# Designing a nanobody against archaeal elongation factor 1-beta

This site on archaeal elongation factor 1-beta mixes exposed hydrophobic side chains with hydroxyl groups and charges, mostly negative. The chemical problem is to cover the greasy patches without leaving their polar neighbours short of partners.

Target sequence: MEEMMMGKVLMTVKVFPVSTEVSLDQLLEKIKGSLPDGAELHSSEKVPIAFGLSALRVNVLVPEEEKAATQVEKAITSIEDVSEIEVEMVRRT

Starting nanobody: QWQLVESGGGLVQAGGSLRLSCTASGFVSDFLIEGWYRQTAGNEREWVAFITRDGRIEYADSVKGRFTISRDNAKNTVYLQMNSLKPEDTAVYYCATLPGYHSDDLSWGQGTPVTVSS

Computed backbone of the complex, before any changes:
């Protein structure tokens, strides 16, 4: 039981698309495809922001390793349709 | 903390131009998105134009080709150049910003009235 709780970290990342024309459903698929080995999408939601723009909030499960979170950030920010990200929370599950 | 101060509104004839300014005073934190809304009597505020921190710009369809948003980071100022104004552009114009990554809420200026007469 303790190993299951200590073996994973939950990252909550708010992902800002480059424009109002970006399909958030397609962006989510790109994020899923970009995640490094050992990382997996746990959940997502569309978050109204402002100016007709919505962000995609994703919760990603990653291994409890120093590079895991950074690799996820790099993968998501490398997507062409992504303007910026904000890491909102990182917590052990 | 900062305040958003709009200026440049007023009365103008249809076909005319106005340039609105929005200056952040005080200590300025990162803004993810800056832009303009407008509000007519009895209606909700509607967005007009925005610029992101990395410089990407969008306009509402009703103003495309007539309005231009720009930003001067050295002055912490965002501009809205409004050309070919129509009576339908009559509204109170509000500057709005989404501060850095610890806020989901817009910060608003007090608004600057624009009247376009026919």

All structures, and all verdicts on binding, are computed rather than measured. Numbering is sequential along each chain, and residues belong to the binder unless marked as the target's.

At the start, Ile33, Tyr37, Trp47, Phe50 and Leu106 surround target Phe51. Leu32 lies against target Phe16, Arg53 forms a salt bridge with target Glu84, and Glu58 hydrogen-bonds to target Thr20.

## Variant 1

Q: Is a variant with asparagine in place of Thr52 and proline in place of Tyr101 worth synthesizing, judging by predicted binding?

A: Likely yes: it is predicted to bind better and becomes the running best. In CDR3, Tyr101 rests against target Glu86. Proline keeps that contact and adds packing on target Phe16 and a backbone hydrogen bond to target Lys14. Asn52 only grazes target Val18 and Ser83, but neither substitution is tested alone.

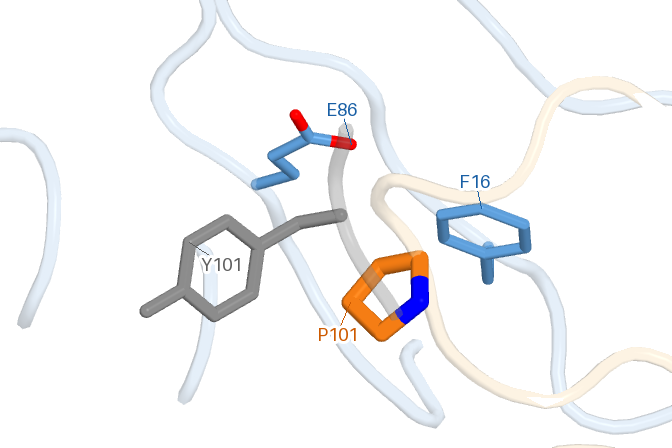
Proline (orange) in place of Tyr101 (gray), with target Phe16 and Glu86 (blue). Only one of the repeated predictions is pictured each time, with dashes for its possible hydrogen bonds; the text goes by what most predictions agree on, which may be fewer bonds.

## Variant 2

Q: Suppose the binder has phenylalanine in place of Leu32, aspartate in place of Glu58 and serine in place of His102. Is it expected to be a poorer binder?

A: No, it is predicted to be a better one, and all three carry forward. Phe32 offers a larger, aromatic surface to the same target residues, Phe16 and Glu84. Asp58 retains the hydrogen bonds to target Thr20 but nears the like-charged target Glu21, which gains a salt bridge with Lys64. Ser102 gives up histidine's hydrogen bond to target Glu86. The credit belongs to the combination.

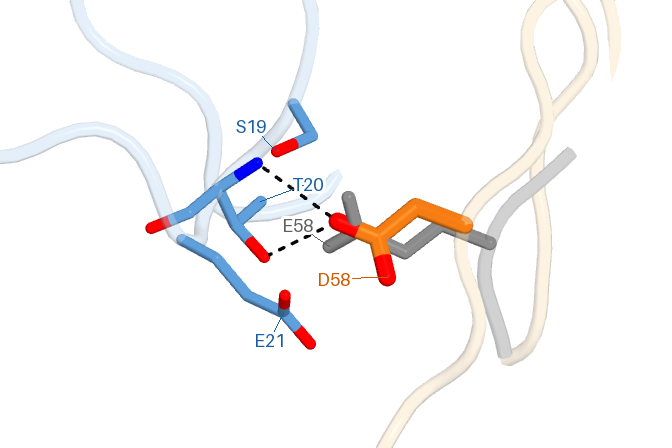
Aspartate in place of Glu58, with target Ser19, Thr20 and Glu21.

## Variant 3

Q: Rank threonine in place of Asn52, plus serine in place of Gly100, against the running best: which is predicted to bind more strongly?

A: Neither; they are computed to be about equivalent, so the running best stays. Thr52 loses the hydrogen bond that Asn52 now makes to target Ser83, suggesting that this bond is dispensable. Position 100 has no lasting contact either way.

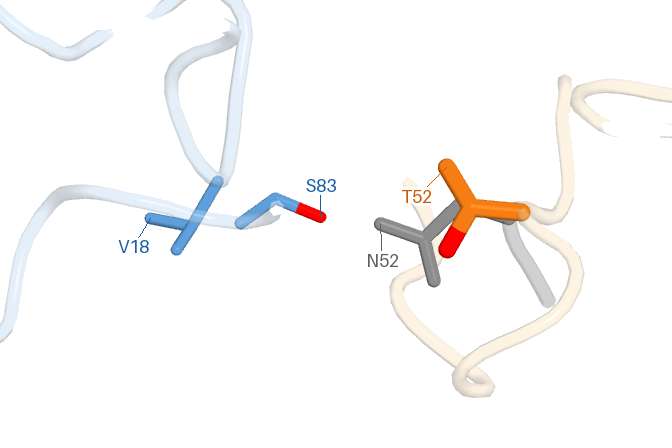
Threonine in place of Asn52, with target Val18 and Ser83.

## Variant 4

Q: How do valine in place of Ile33, asparagine in place of Arg53 and tyrosine in place of Pro101 alter recognition?

A: Predicted recognition worsens greatly. Val33 still touches target Phe51, but Asn53 loses the salt bridge to target Glu84, and Tyr101 leaves target Lys14 and Phe16 for Glu84. Either loss could matter, despite a new salt bridge from Asp104 to target Lys14.

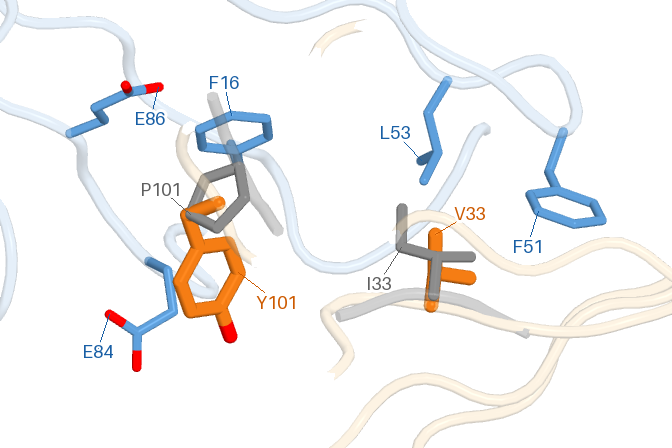
Tyrosine in place of Pro101 and valine in place of Ile33, with target Phe16, Phe51 and Glu84.

## Variant 5

Q: Is a variant with tyrosine in place of Phe32 and phenylalanine in place of Leu106 worth making?

A: No, it is expected to bind far worse. Tyr32 keeps target Phe16 but loses Glu84, and Pro101 loses its hydrogen bond to target Lys14. Phe106 touches target Ala50 and Phe51, as leucine does. Extra bulk at either position may disturb the fit.

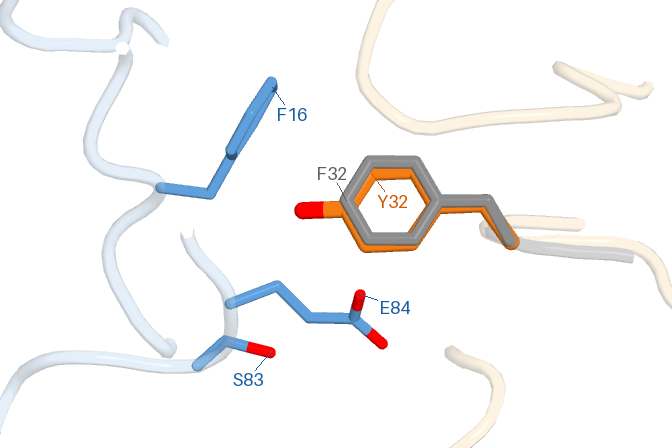
Tyrosine in place of Phe32, with target Phe16, Ser83 and Glu84.

## Variant 6

Q: Suppose it has arginine in place of Asn52 and isoleucine in place of Leu106. Is the binder expected to become poorer?

A: No, it is modelled as about equally good, and the running best stands. Arg52 keeps the hydrogen bond to target Ser83 and adds one to the backbone of target Pro17. Ile106 retains target Ala50 but loses Phe51. These effects may cancel, or both may be small.

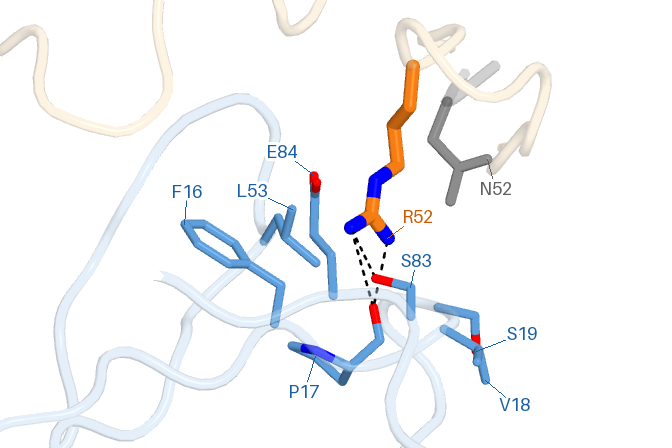
Arginine in place of Asn52, with target Pro17 and Ser83.

## Variant 7

Q: Which is expected to bind more strongly: the running best, or a variant with methionine in place of Ile33, valine in place of Arg56 and tyrosine in place of Asp58?

A: The running best, by a large predicted margin. Tyr58 lies against target Ser19 without aspartate's hydrogen bonds to target Thr20, and the Lys64 salt bridge disappears. Val56 scarcely reaches target Val18, which arginine covers. These losses plausibly outweigh Met33's added contact with target Leu53.

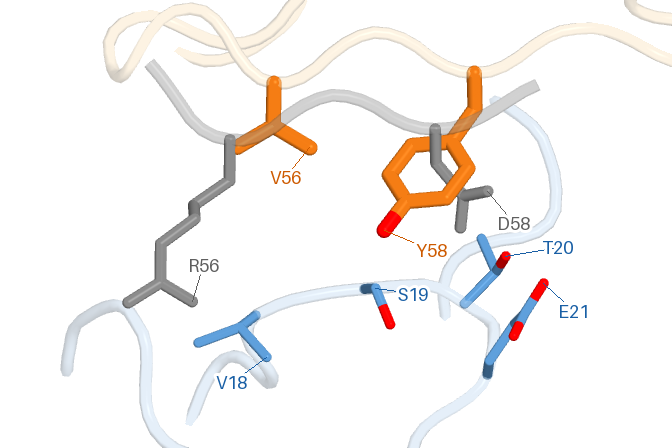
Tyrosine in place of Asp58 and valine in place of Arg56, with target Val18 through Glu21.

## Variant 8

Q: How does asparagine in place of Arg56 alter recognition?

A: Predicted recognition improves, giving a new running best. Both side chains lie against target Val18 from CDR2, so the contacts do not explain the gain.

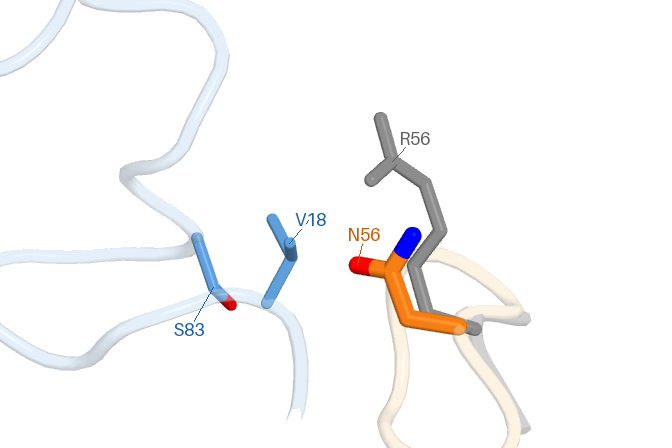
Asparagine in place of Arg56, with target Val18 and Ser83.

## Variant 9

Q: Is a variant with glutamate in place of Ile33 worth synthesizing?

A: No, predicted binding is far worse, and no reliable complex emerges. Ile33, in CDR1, sits against target Phe51. Burying a carboxylate beside that ring would probably strip away its water without supplying a partner charge.

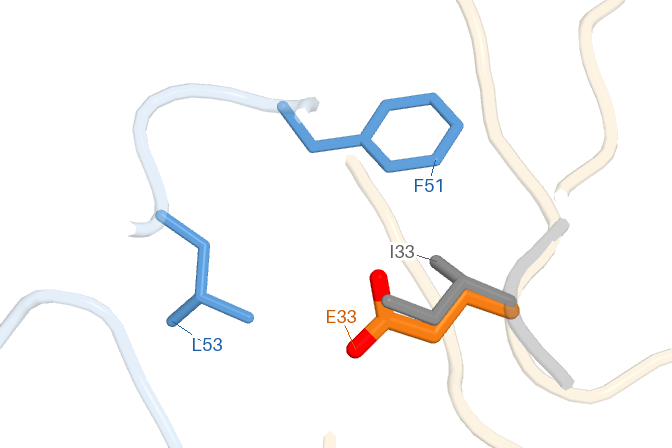
Glutamate in place of Ile33, with target Phe51 and Leu53.

## Variant 10

Q: Suppose it has leucine in place of Phe50, glutamine in place of Asn52 and leucine in place of Asp58. Is the binder expected to be poorer?

A: Yes, it is predicted to be much poorer. Leu50 still meets target Phe51, but Gln52 loses the hydrogen bond to target Ser83, and Leu58 loses those to target Thr20. The Lys64 salt bridge also goes. The resemblance to variant 7 implicates position 58 without isolating it.

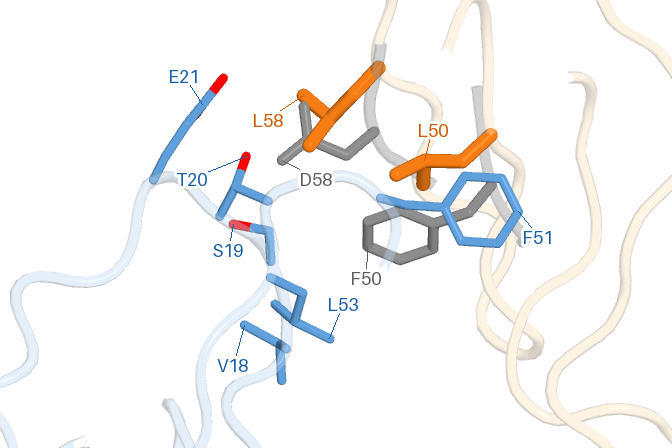
Leucine in place of both Asp58 and Phe50, with target Thr20, Glu21 and Phe51.

## Variant 11

Q: Rank serine in place of Phe32, plus methionine in place of Leu106, against the running best: which is predicted to be stronger?

A: The running best is computed to bind far more strongly. The variant cannot be placed reliably, so its contacts are unknown. Serine probably cannot replace a ring against target Phe16, though changing Leu106 beside target Ala50 and Phe51 may contribute.

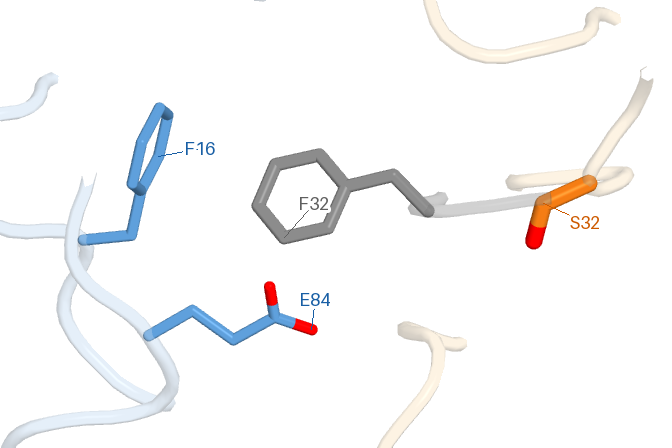
Serine in place of Phe32, overlaid on the earlier design's pose, with target Phe16 and Glu84.

## Variant 12

Q: How do arginine in place of Asp54, arginine in place of Asn56 and proline in place of Asp104 alter recognition?

A: Predicted recognition is essentially unchanged, and none is kept. Asp54 hydrogen-bonds to target Ser83 but sits near the like-charged target Glu84, with which Arg54 instead forms a salt bridge. Arg56, still against target Val18, reverses variant 8 and may offset that benefit. Position 104 stays clear of the target.

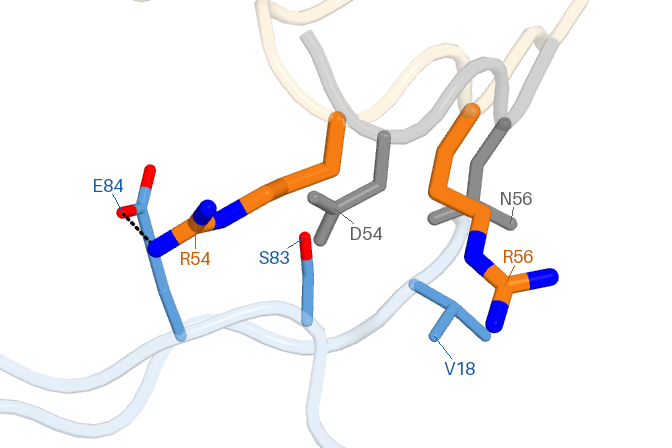
Arginine in place of both Asp54 and Asn56, with target Val18, Ser83 and Glu84.

## Variant 13

Q: Is a variant with glutamate in place of Pro99 worth making, judging by predicted binding?

A: Probably not; computed binding looks unchanged, so proline stays. Neither residue holds a contact with the target, which may explain why this CDR3 position accepts a charge.

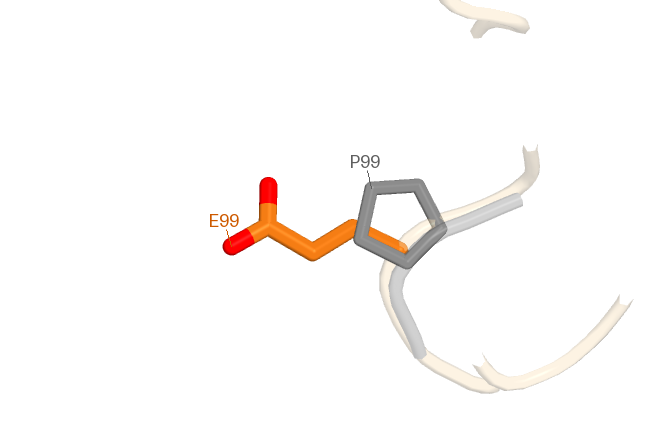
Glutamate in place of Pro99, with no target residue close enough to draw.

## Variant 14

Q: Suppose it has methionine in place of Ile33, isoleucine in place of Asn56 and serine in place of Asp58. Is the binder expected to be poorer?

A: Yes, it is predicted to be poorer. Met33 adds target Leu53 and Ile56 keeps target Val18, but Ser58 holds only the backbone of target Thr20. Asn52 and Asp54 also lose their hydrogen bonds to target Ser83. The thinner polar network may be responsible.

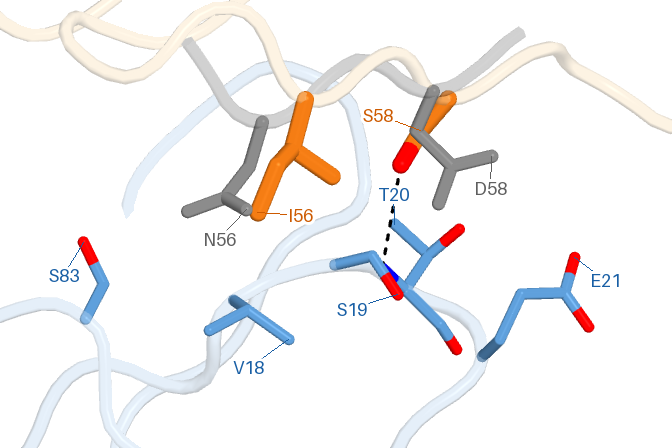
Serine in place of Asp58 and isoleucine in place of Asn56, with target Val18, Thr20 and Ser83.

## Variant 15

Q: Rank arginine in place of Asp54, plus threonine in place of Asp104, against the running best: which is expected to be stronger?

A: The variant is predicted to bind more strongly, and both substitutions are kept. Arg54 replaces repulsion from target Glu84 with packing and a salt bridge, while Asn56 takes up a hydrogen bond to target Ser83. Position 104 again makes no lasting contact. Charge reversal with Asn56 retained may explain the contrast with variant 12, although position 104 also differs.

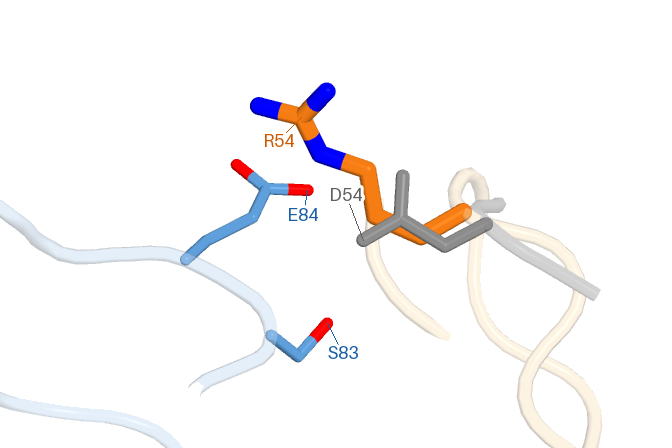
Arginine in place of Asp54, with target Ser83 and Glu84.

## Variant 16

Q: How do proline in place of Phe32 and leucine in place of Gly35 alter recognition?

A: Predicted recognition worsens sharply, leaving no dependable structure of the complex. Proline removes the ring that meets target Phe16 and may distort CDR1. Leucine may crowd target Phe51, which Gly35 just brushes.

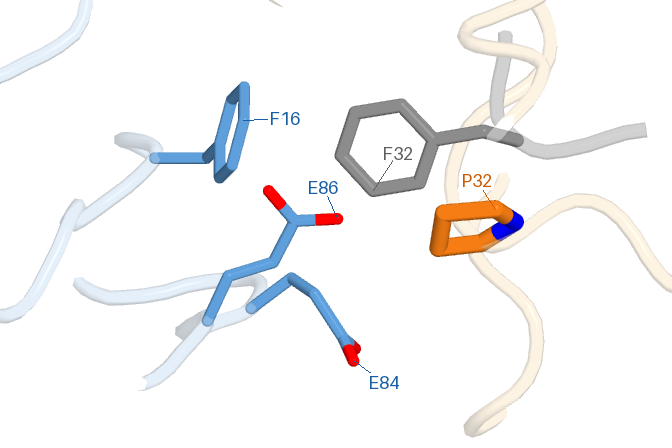
Proline in place of Phe32, with target Phe16, Glu84 and Glu86.

## The final design

Variant 15 is the overall best, predicted to bind far better than the start. Its new residues are Phe32, Asn52, Arg54, Asn56, Asp58, Pro101, Ser102 and Thr104.

Final sequence: QWQLVESGGGLVQAGGSLRLSCTASGFVSDFFIEGWYRQTAGNEREWVAFINRRGNIDYADSVKGRFTISRDNAKNTVYLQMNSLKPEDTAVYYCATLPGPSSTDLSWGQGTPVTVSS

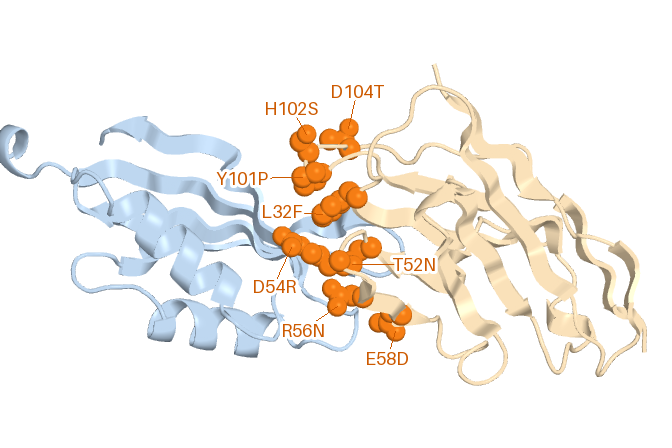
The final complex, with the target pale blue, the binder pale orange and side chains that differ from the start as orange spheres.

## What this target wants

The predictions favor hydrophobic cover for both target rings: Ile33, Tyr37, Trp47, Phe50 and Leu106 around target Phe51, and Phe32 and Pro101 against target Phe16.

At the polar edges, they favor a carboxylate at 58 for target Thr20, Lys64 opposite target Glu21, and arginines at 53 and 54 opposite target Glu84. Asparagine is preferred to arginine at 56. Positions 52, 99, 100 and 104 appear more tolerant.

They disfavor a negative charge at 33. Judging from combined substitutions only, they also disfavor tyrosine, serine or proline at 32, losing the carboxylate at 58, and removing Arg53 and Pro101 together.